Fitting a nanobody to the helical face of a DUF433 protein

How does a binder grip a helical surface where aromatic and aliphatic side chains sit among hydroxyls and charges? It has to cover the nonpolar parts while giving the polar groups partners to replace the water they lose. That is the problem posed by this site on a DUF433 domain-containing protein from Halobacteriales.

Target sequence: MAQRTARIVTDEAVMGGEPRIEGHRISVRQVADWVEKGDLSAKTVADRYDLDIADVYRALTYYHEHPGEMAEVRRRRAEREARARKRAAVTPEDFENASSSEIDEPE

Starting nanobody: QVQLVESGGGLVQPGGRLRLSCAASGFTISKALMQWYRQSPGTERELVAAIRRKRGRTDYGDSVKGRFTISRDNAKTTVYLEMNSLKPEDTATYYCSAIVSGRIYWGRGTQVTVSS

A model of the two together, with the target as the first chain:
């Protein structure tokens, strides 16, 4: 397998189509949150999630190159989370879609 | 208002050295993530080196680690890339980038050619 910097890809079947690091279930949004909001070092993120350090920086670069797309990603996640909270507040017989229970889990 | 101007590129023999400069204006470079990327025709941009805001921790792409050094001079508002032991594979356009205040900026690039 050729050694290349991982690409940022989208696939509607993976993590709701969020931009992610090719070959991983780690989204651009997650990396930005961990490094920029959580103040984790890029090395710590790379080590923890088995990423090349270049993957971390490419994700950060992508995040800031596509501010409209990333704002849309965050908006859609907020809507999903709000809907899941409303569902969790209803009776048990309303739990018919187990896939929606993963709102808090990154895809 | 943010500007990034790369310089220092050129033609060099394998094993040679070059020092690239990225002159920055319009922001405080210690508050930015400063990066060097490179790109050859037909390929994706590749991370070369990064220096993080504040404490200035550095990281490198695997292909250049041990050979290249990124640094910054806050007084001169300039970021450097010292390139040693250059190989033909290092031939590319080198771009400086700055991520600051939620935005990314790119320079126009400087060409480095490593050839006999």
């Amino acid at each position: 397998m050729a050694q290349r910097t991982a690409r940022i890809v989208t696939d509607e079947a993976v993590m709701g189509g969020e931009p992610r690091i090719e070959g991983h279930r780690i989204s651009v949004r997650q990396v930005a949150d961990w490094v920029e909001k959580g103040d984790l070092s890029a090395k710590t993120v790379a080590d923890r999630y088995d990423l090349d350090i270049a993957d971390v920086y490419r994700a950060l670069t992508y995040y800031h190159e596509h501010p409209g797309e990333m704002a849309e990603v965050r908006r859609r996640r907020a809507e999903r989370e709000a809907r899941a909270r409303k569902r969790a507040a209803v009776t048990p017989e309303d739990f018919e879609n187990a896939s929606s229970s993963e709102i808090d889990e990154p895809e | 208002q943010v500007q990034l101007v790369e310089s220092g590129g050129g033609l060099v023999q394998p094993g040679g050295r070059l020092r690239l400069s990225c002159a920055a204006s319009g922001f405080t470079i210690s508050k930015a993530l400063m990066q060097w990327y490179r790109q050859s025709p037909g390929t994706e941009r590749e991370l070369v080196a990064a220096i993080r805001r504040k404490r200035g921790r550095t990281d490198y792409g695997d292909s250049v680690k041990g050979r290249f050094t990124i640094s910054r001079d806050n007084a001169k508002t300039t970021v450097y890339l010292e390139m040693n032991s250059l190989k033909p594979e290092d031939t590319a356009t080198y771009y400086c980038s700055a991520i600051v205040s939620g935005r990314i900026y790119w320079g126009r690039g400087t060409q480095v050619t490593v050839s006999s």

All structures and binding effects described here are computed predictions, not laboratory measurements. Residues are numbered sequentially along each chain, not by an antibody scheme.

At the start, the binder's Leu33, Leu47, Ala50 and Asp59 surround target Tyr57. Binder Gln35 and Tyr37 hydrogen-bond to target Thr61, CDR3 meets target His64, and framework residues Arg45 and Trp106 engage target Glu65. Each design makes changes to the parent sequence, meaning the best nanobody so far.

Q: What happens with L33M+D59I?

A: The design ranks far lower, and the parent sequence stays. In the parent, Leu33 of CDR1 rests against target Tyr57, while Asp59 of CDR2 touches target Ile53 and hydrogen-bonds to Tyr57. Isoleucine cannot supply that side-chain bond, which may matter, but the variant has no reliable binding pose and neither change is isolated.

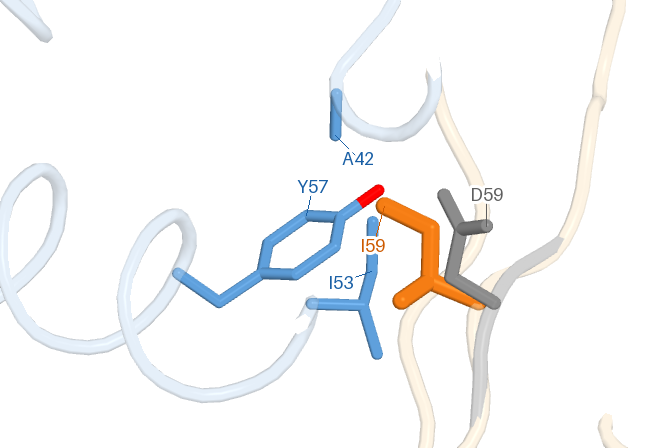
D59I laid onto the parent's pose near target Ala42, Ile53 and Tyr57, with the old side chain gray, the new one orange and target residues blue. These views use one predicted model apiece and draw its polar contacts as dashes; some don't hold up in repeat predictions, and the text doesn't count them.

Q: How does A50V+I104N fare?

A: It underperforms badly in silico, with no dependable placement on the target. Binder Ala50 in CDR2 lies against target Tyr57, and Ile104 in CDR3 lies across target Thr61, His64 and Glu65. Valine may crowd the first site, and polar asparagine may cover the second poorly.

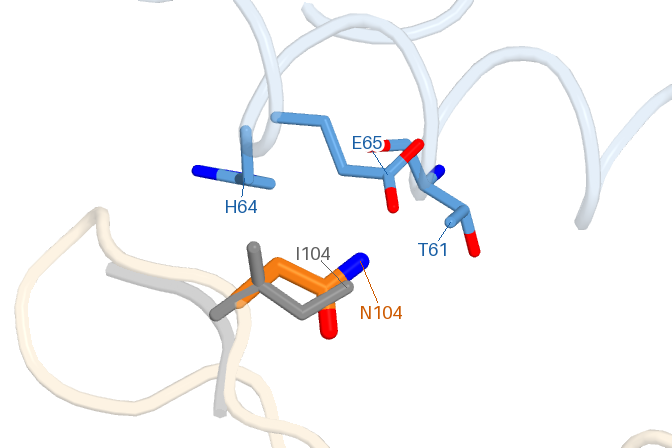
I104N overlaid on the parent's pose, beside target Thr61, His64 and Glu65.

Q: What does D59T+I99V do?

A: The pair is computed to be strongly unfavorable, and no trustworthy complex emerges. Threonine removes the binder carboxylate beside target Tyr57, while valine shortens the CDR3 side chain resting on target His64. Either loss could be responsible.

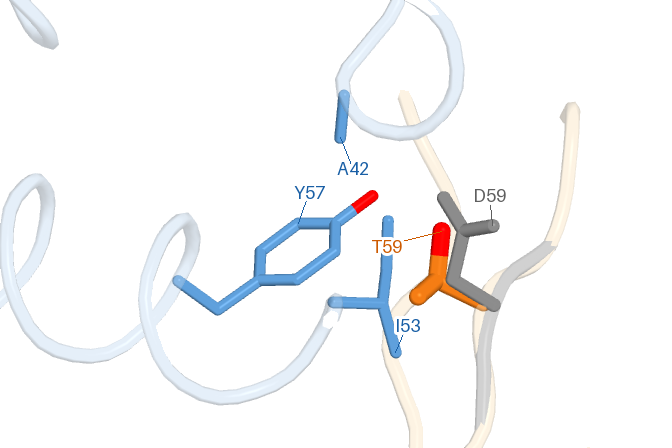
D59T placed on the parent's pose, with target Ala42, Ile53 and Tyr57.

Q: What comes of L33F+A50L?

A: It ranks far below the parent sequence. Both original binder residues touch target Tyr57, and both replacements are larger. Overcrowding around that ring is a reasonable inference, although the variant's pose is too uncertain to show it.

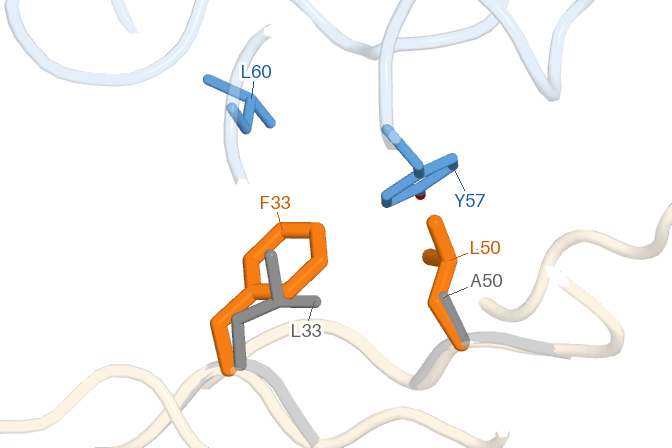
L33F+A50L overlaid on the parent's pose, near target Tyr57 and Leu60.

Q: And D59T by itself?

A: It is predicted to be severely damaging, leaving no well-defined pose. This change is therefore enough for a large loss without I99V. Threonine can form hydrogen bonds, but it is neutral and branched near the backbone, so it probably cannot reproduce aspartate's fit against target Ile53 and Tyr57.

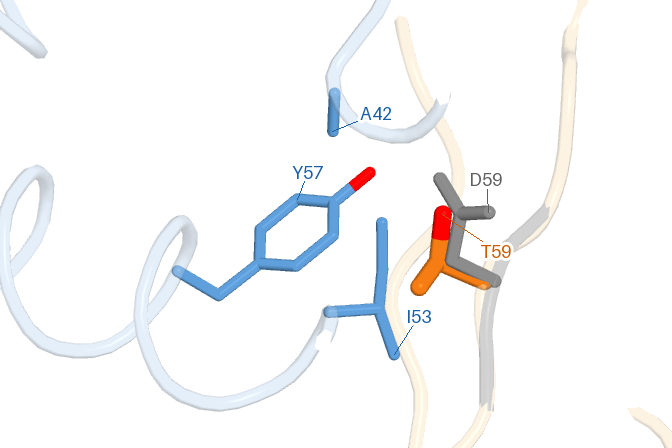
D59T on the parent's pose, next to target Ala42, Ile53 and Tyr57.

Q: What is the effect of R53K+R103K?

A: This design outperforms the parent sequence in silico and replaces it. Binder Arg53 in CDR2 only grazes target Glu36, and Lys53 has no persistent contact. In CDR3, position 103 brushes target His64 with either side chain. Elsewhere, framework Glu44 gains a salt bridge to target Arg58. Both changes keep their positive charge, and their own contacts do not explain the gain.

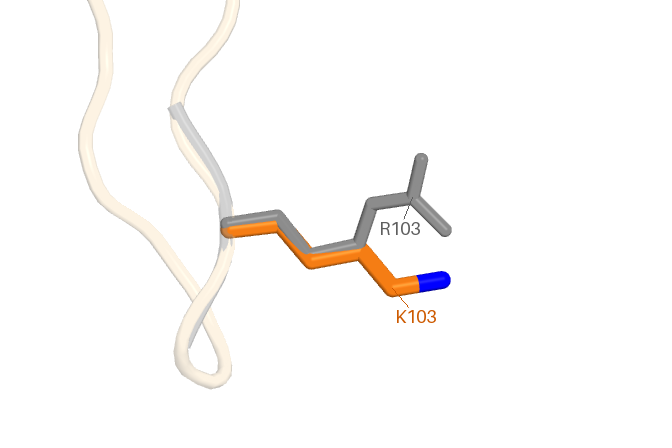
R103K in close-up, with no target residue near enough to draw.

Q: Where does R55K+R57N land?

A: It ranks higher, and both CDR2 changes are carried forward. Binder position 55 has no lasting target contact before or after, and Asn57 gives up the arginine's glancing touch on target Ser41. Less positive charge on this loop might help, but no new contact accounts for the result.

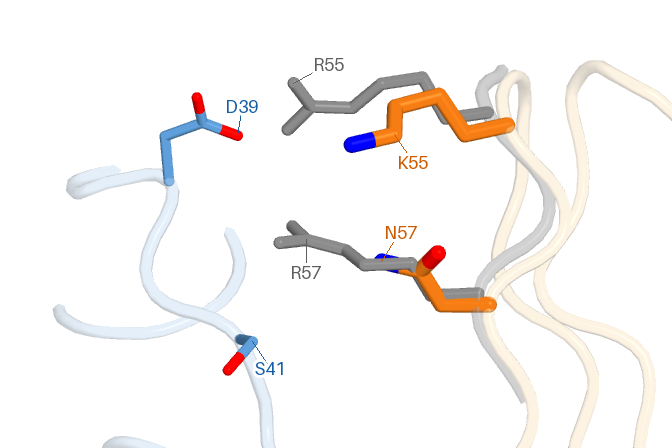
R55K+R57N with target Asp39 and Ser41.

Q: What about L33F alone?

A: The change is computed to be highly unfavorable, and the nanobody finds no reliable pose. Phenylalanine might seem a natural partner for target Tyr57, but its rigid ring takes more room than binder Leu33. With binder Ala50 intact this time, the loss suggests that shape matters at position 33 beyond simple hydrophobicity.

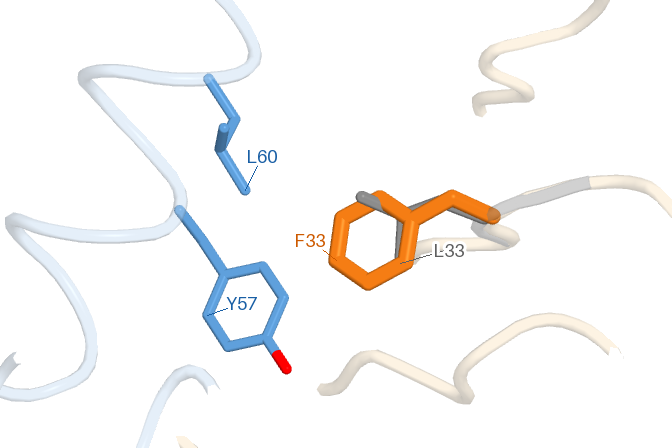
L33F laid onto the parent's pose, beside target Tyr57 and Leu60.

Q: How does I99V+K103R compare?

A: It underperforms by a wide margin in silico. Binder Val99 still rests on target His64, as isoleucine does, and the restored Arg103 skims that histidine just as lysine does. The contacts leave the drop unexplained, and neither change can take the blame alone.

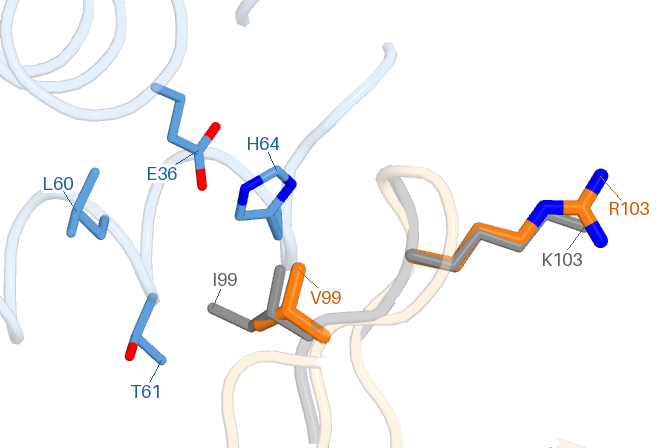
I99V+K103R with target Glu36, Leu60, Thr61 and His64.

Q: What follows from R52E?

A: It is predicted to be advantageous and joins the parent sequence. Binder Arg52 in CDR2, which bonds to the backbone of target Leu40 in the starting design, by now only skirts target Val35, Leu40, Ser41, Ala42 and Tyr57. Glu52 settles against Ser41 and Tyr57 and hydrogen-bonds to the Ala42 backbone. Binder Ile99 also gains contact with target Leu60. A carboxylate is a good acceptor for a backbone NH, and nearby target Lys43 may further favor a negative charge.

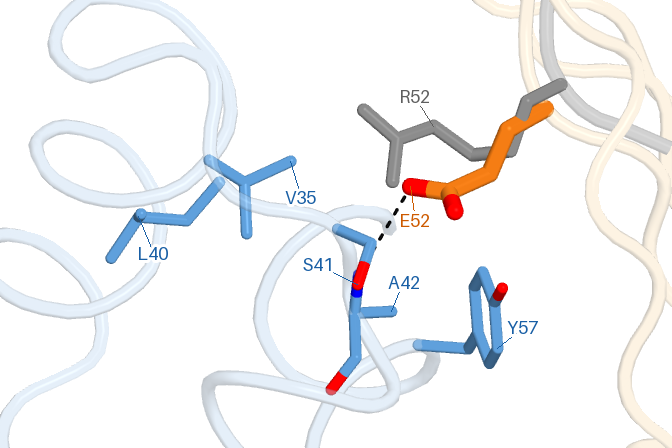
R52E among target Val35, Leu40, Ser41, Ala42 and Tyr57.

Q: What does E52Q+I99L bring?

A: The design ranks much lower. Binder Gln52 hydrogen-bonds to target Tyr57 but loses glutamate's hold on target Ser41 and the Ala42 backbone. Binder Leu99 keeps target His64 but no longer reaches Leu60. Both changes look conservative, yet each removes a contact, and both may contribute.

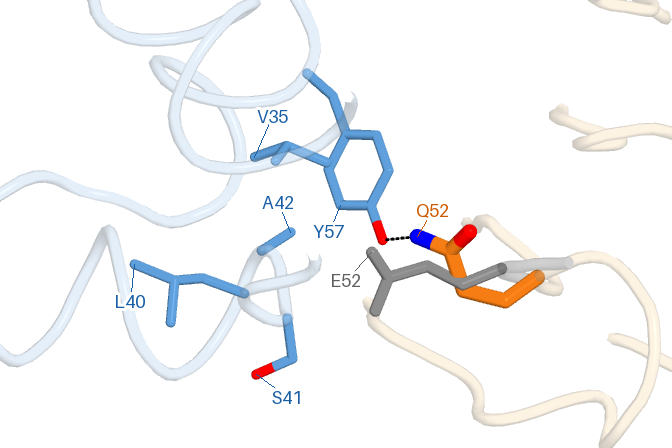
E52Q with target Val35, Leu40, Ser41, Ala42 and Tyr57.

Q: How does E52M+D59V turn out?

A: It is predicted to be very damaging, with no credible pose. In the current parent, binder Asp59 forms a salt bridge with target Lys43 as well as its bond to Tyr57, and binder Glu52 bonds to the target backbone. Methionine and valine remove both carboxylates, plausibly leaving those polar target groups without partners.

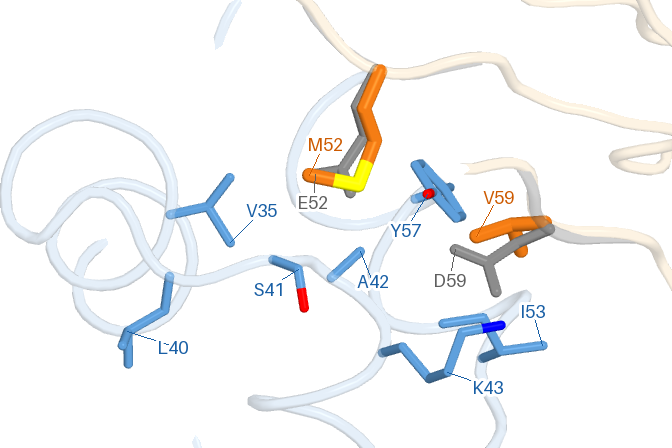
E52M+D59V overlaid on the parent's pose, near target Ser41, Ala42, Lys43, Ile53 and Tyr57.

Q: What happens with I104Y?

A: This design falls far down the ranking and cannot be placed reliably on the target. Binder Ile104 fits against target Thr61, His64 and Glu65. Tyrosine is longer and flatter, and probably cannot occupy the same space along the helix.

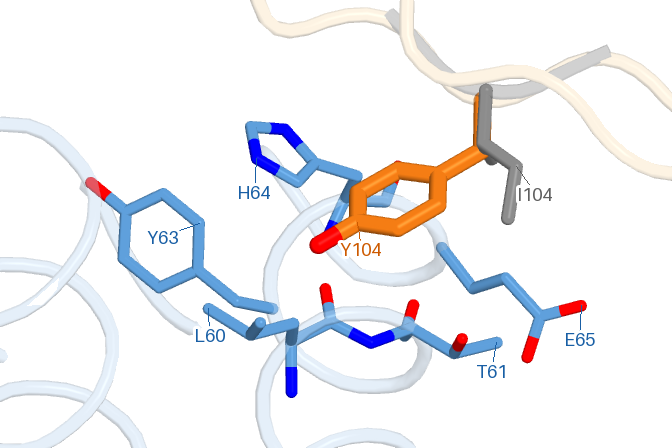
I104Y on the parent's pose, with target Leu60, Thr61, Tyr63, His64 and Glu65.

Q: And K103Q+I104T?

A: It ranks lower, so the parent sequence stands. Binder Gln103, like lysine, only brushes target His64. Binder Thr104 stays against target His64 and Glu65, hydrogen-bonds to the Thr61 backbone and makes a main-chain bond with His64. Binder Glu52 gains a bond to target Tyr57 and binder Ile99 reaches Thr61, but the salt bridge from binder Arg45 to target Glu65 disappears. That loss, or the smaller nonpolar surface at position 104, may outweigh the added hydrogen bonds.

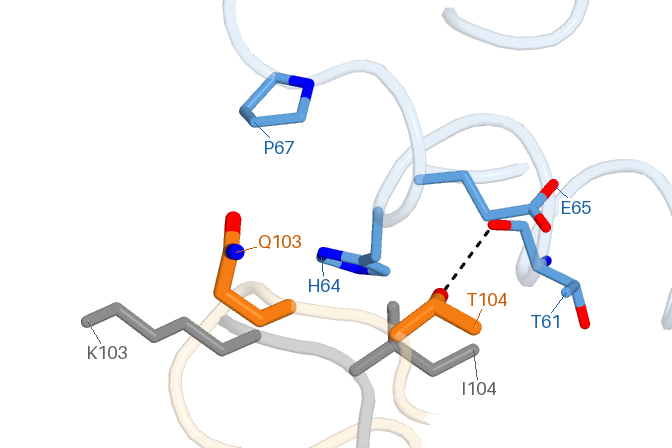
K103Q+I104T with target Thr61, His64, Glu65 and Pro67.

Q: What is the result of A50I?

A: It is computed to be sharply unfavorable, with no settled pose. The methyl group of binder Ala50 already reaches target Tyr57, so isoleucine likely has too little room. The earlier valine and leucine designs agree with this reading, though each carries a second change.

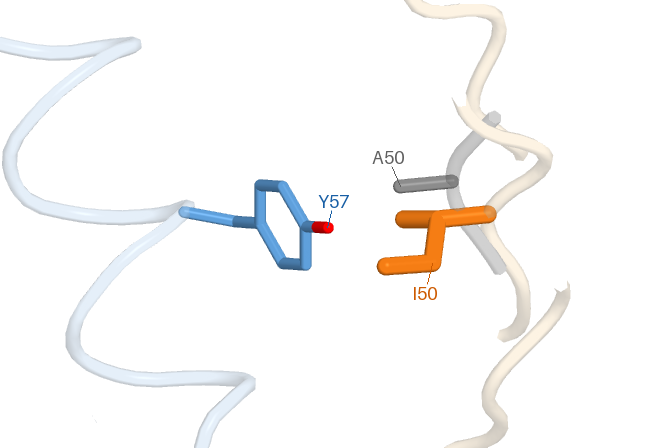
A50I beside target Tyr57.

Q: How does E52F+G102N fare?

A: It underperforms heavily in silico, and its placement is uncertain. Phenylalanine cannot make binder Glu52's hydrogen bond to target Ala42. In CDR3, Gly102 bonds through its backbone to target His64, and adding a side chain could alter that geometry. The two effects cannot be separated here.

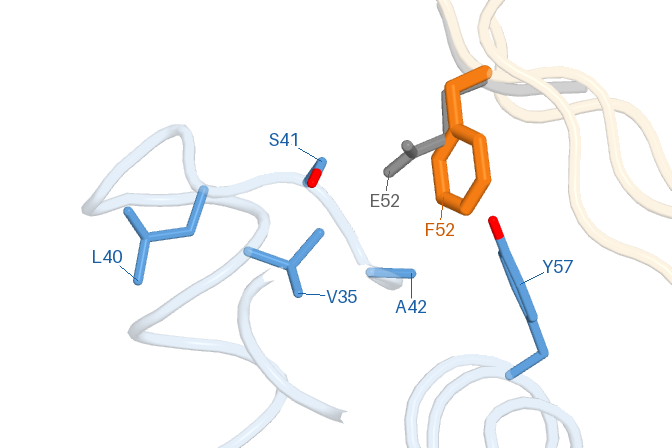
E52F laid onto the parent's pose, among target Val35, Leu40, Ser41, Ala42 and Tyr57.

The best design overall carries R52E+R53K+R55K+R57N+R103K. It ranks far higher than the starting nanobody, and its interface is predicted with confidence.

Final sequence: QVQLVESGGGLVQPGGRLRLSCAASGFTISKALMQWYRQSPGTERELVAAIEKKKGNTDYGDSVKGRFTISRDNAKTTVYLEMNSLKPEDTATYYCSAIVSGKIYWGRGTQVTVSS

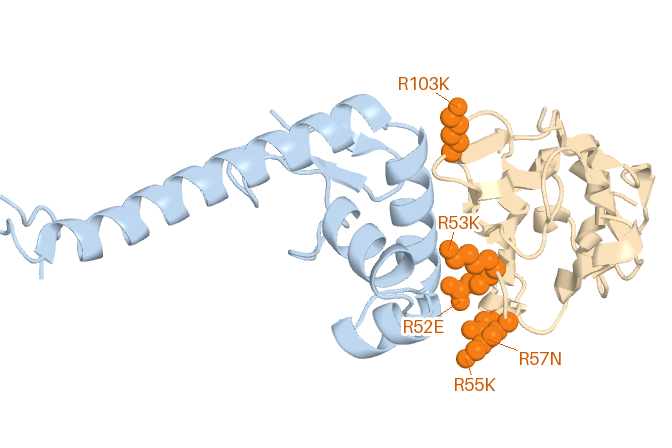
The whole final complex, with the target pale blue, the binder pale orange and side chains that differ from the start as orange spheres.

Q: What does this target want from a binder?

A: The predictions favor a close fit around target Tyr57, with leucine at binder position 33 and a small alanine at 50, alongside framework Leu47. Next to that cluster they favor two binder carboxylates: Glu52 for the backbone of target Ala42, and Asp59 for target Tyr57 and Lys43. Along target Leu60 to Glu65, the preferred design keeps the aliphatic Ile99 and Ile104 and the backbone bond of Gly102. Binder Gln35 and Tyr37 bond to target Thr61, and binder Arg45 and Trp106 pair with target Glu65, though no design varies these positions.

At the rim, the predictions favor lysines at binder positions 53, 55 and 103 and asparagine at 57 over the original arginines, on the evidence of paired changes. They argue most directly against extra bulk at 33, 50 or 104 and against giving up the aspartate at 59. Designs that replace Glu52, Ile99 or Gly102, or put a small polar residue at 104, also rank lower, although always in company with another change.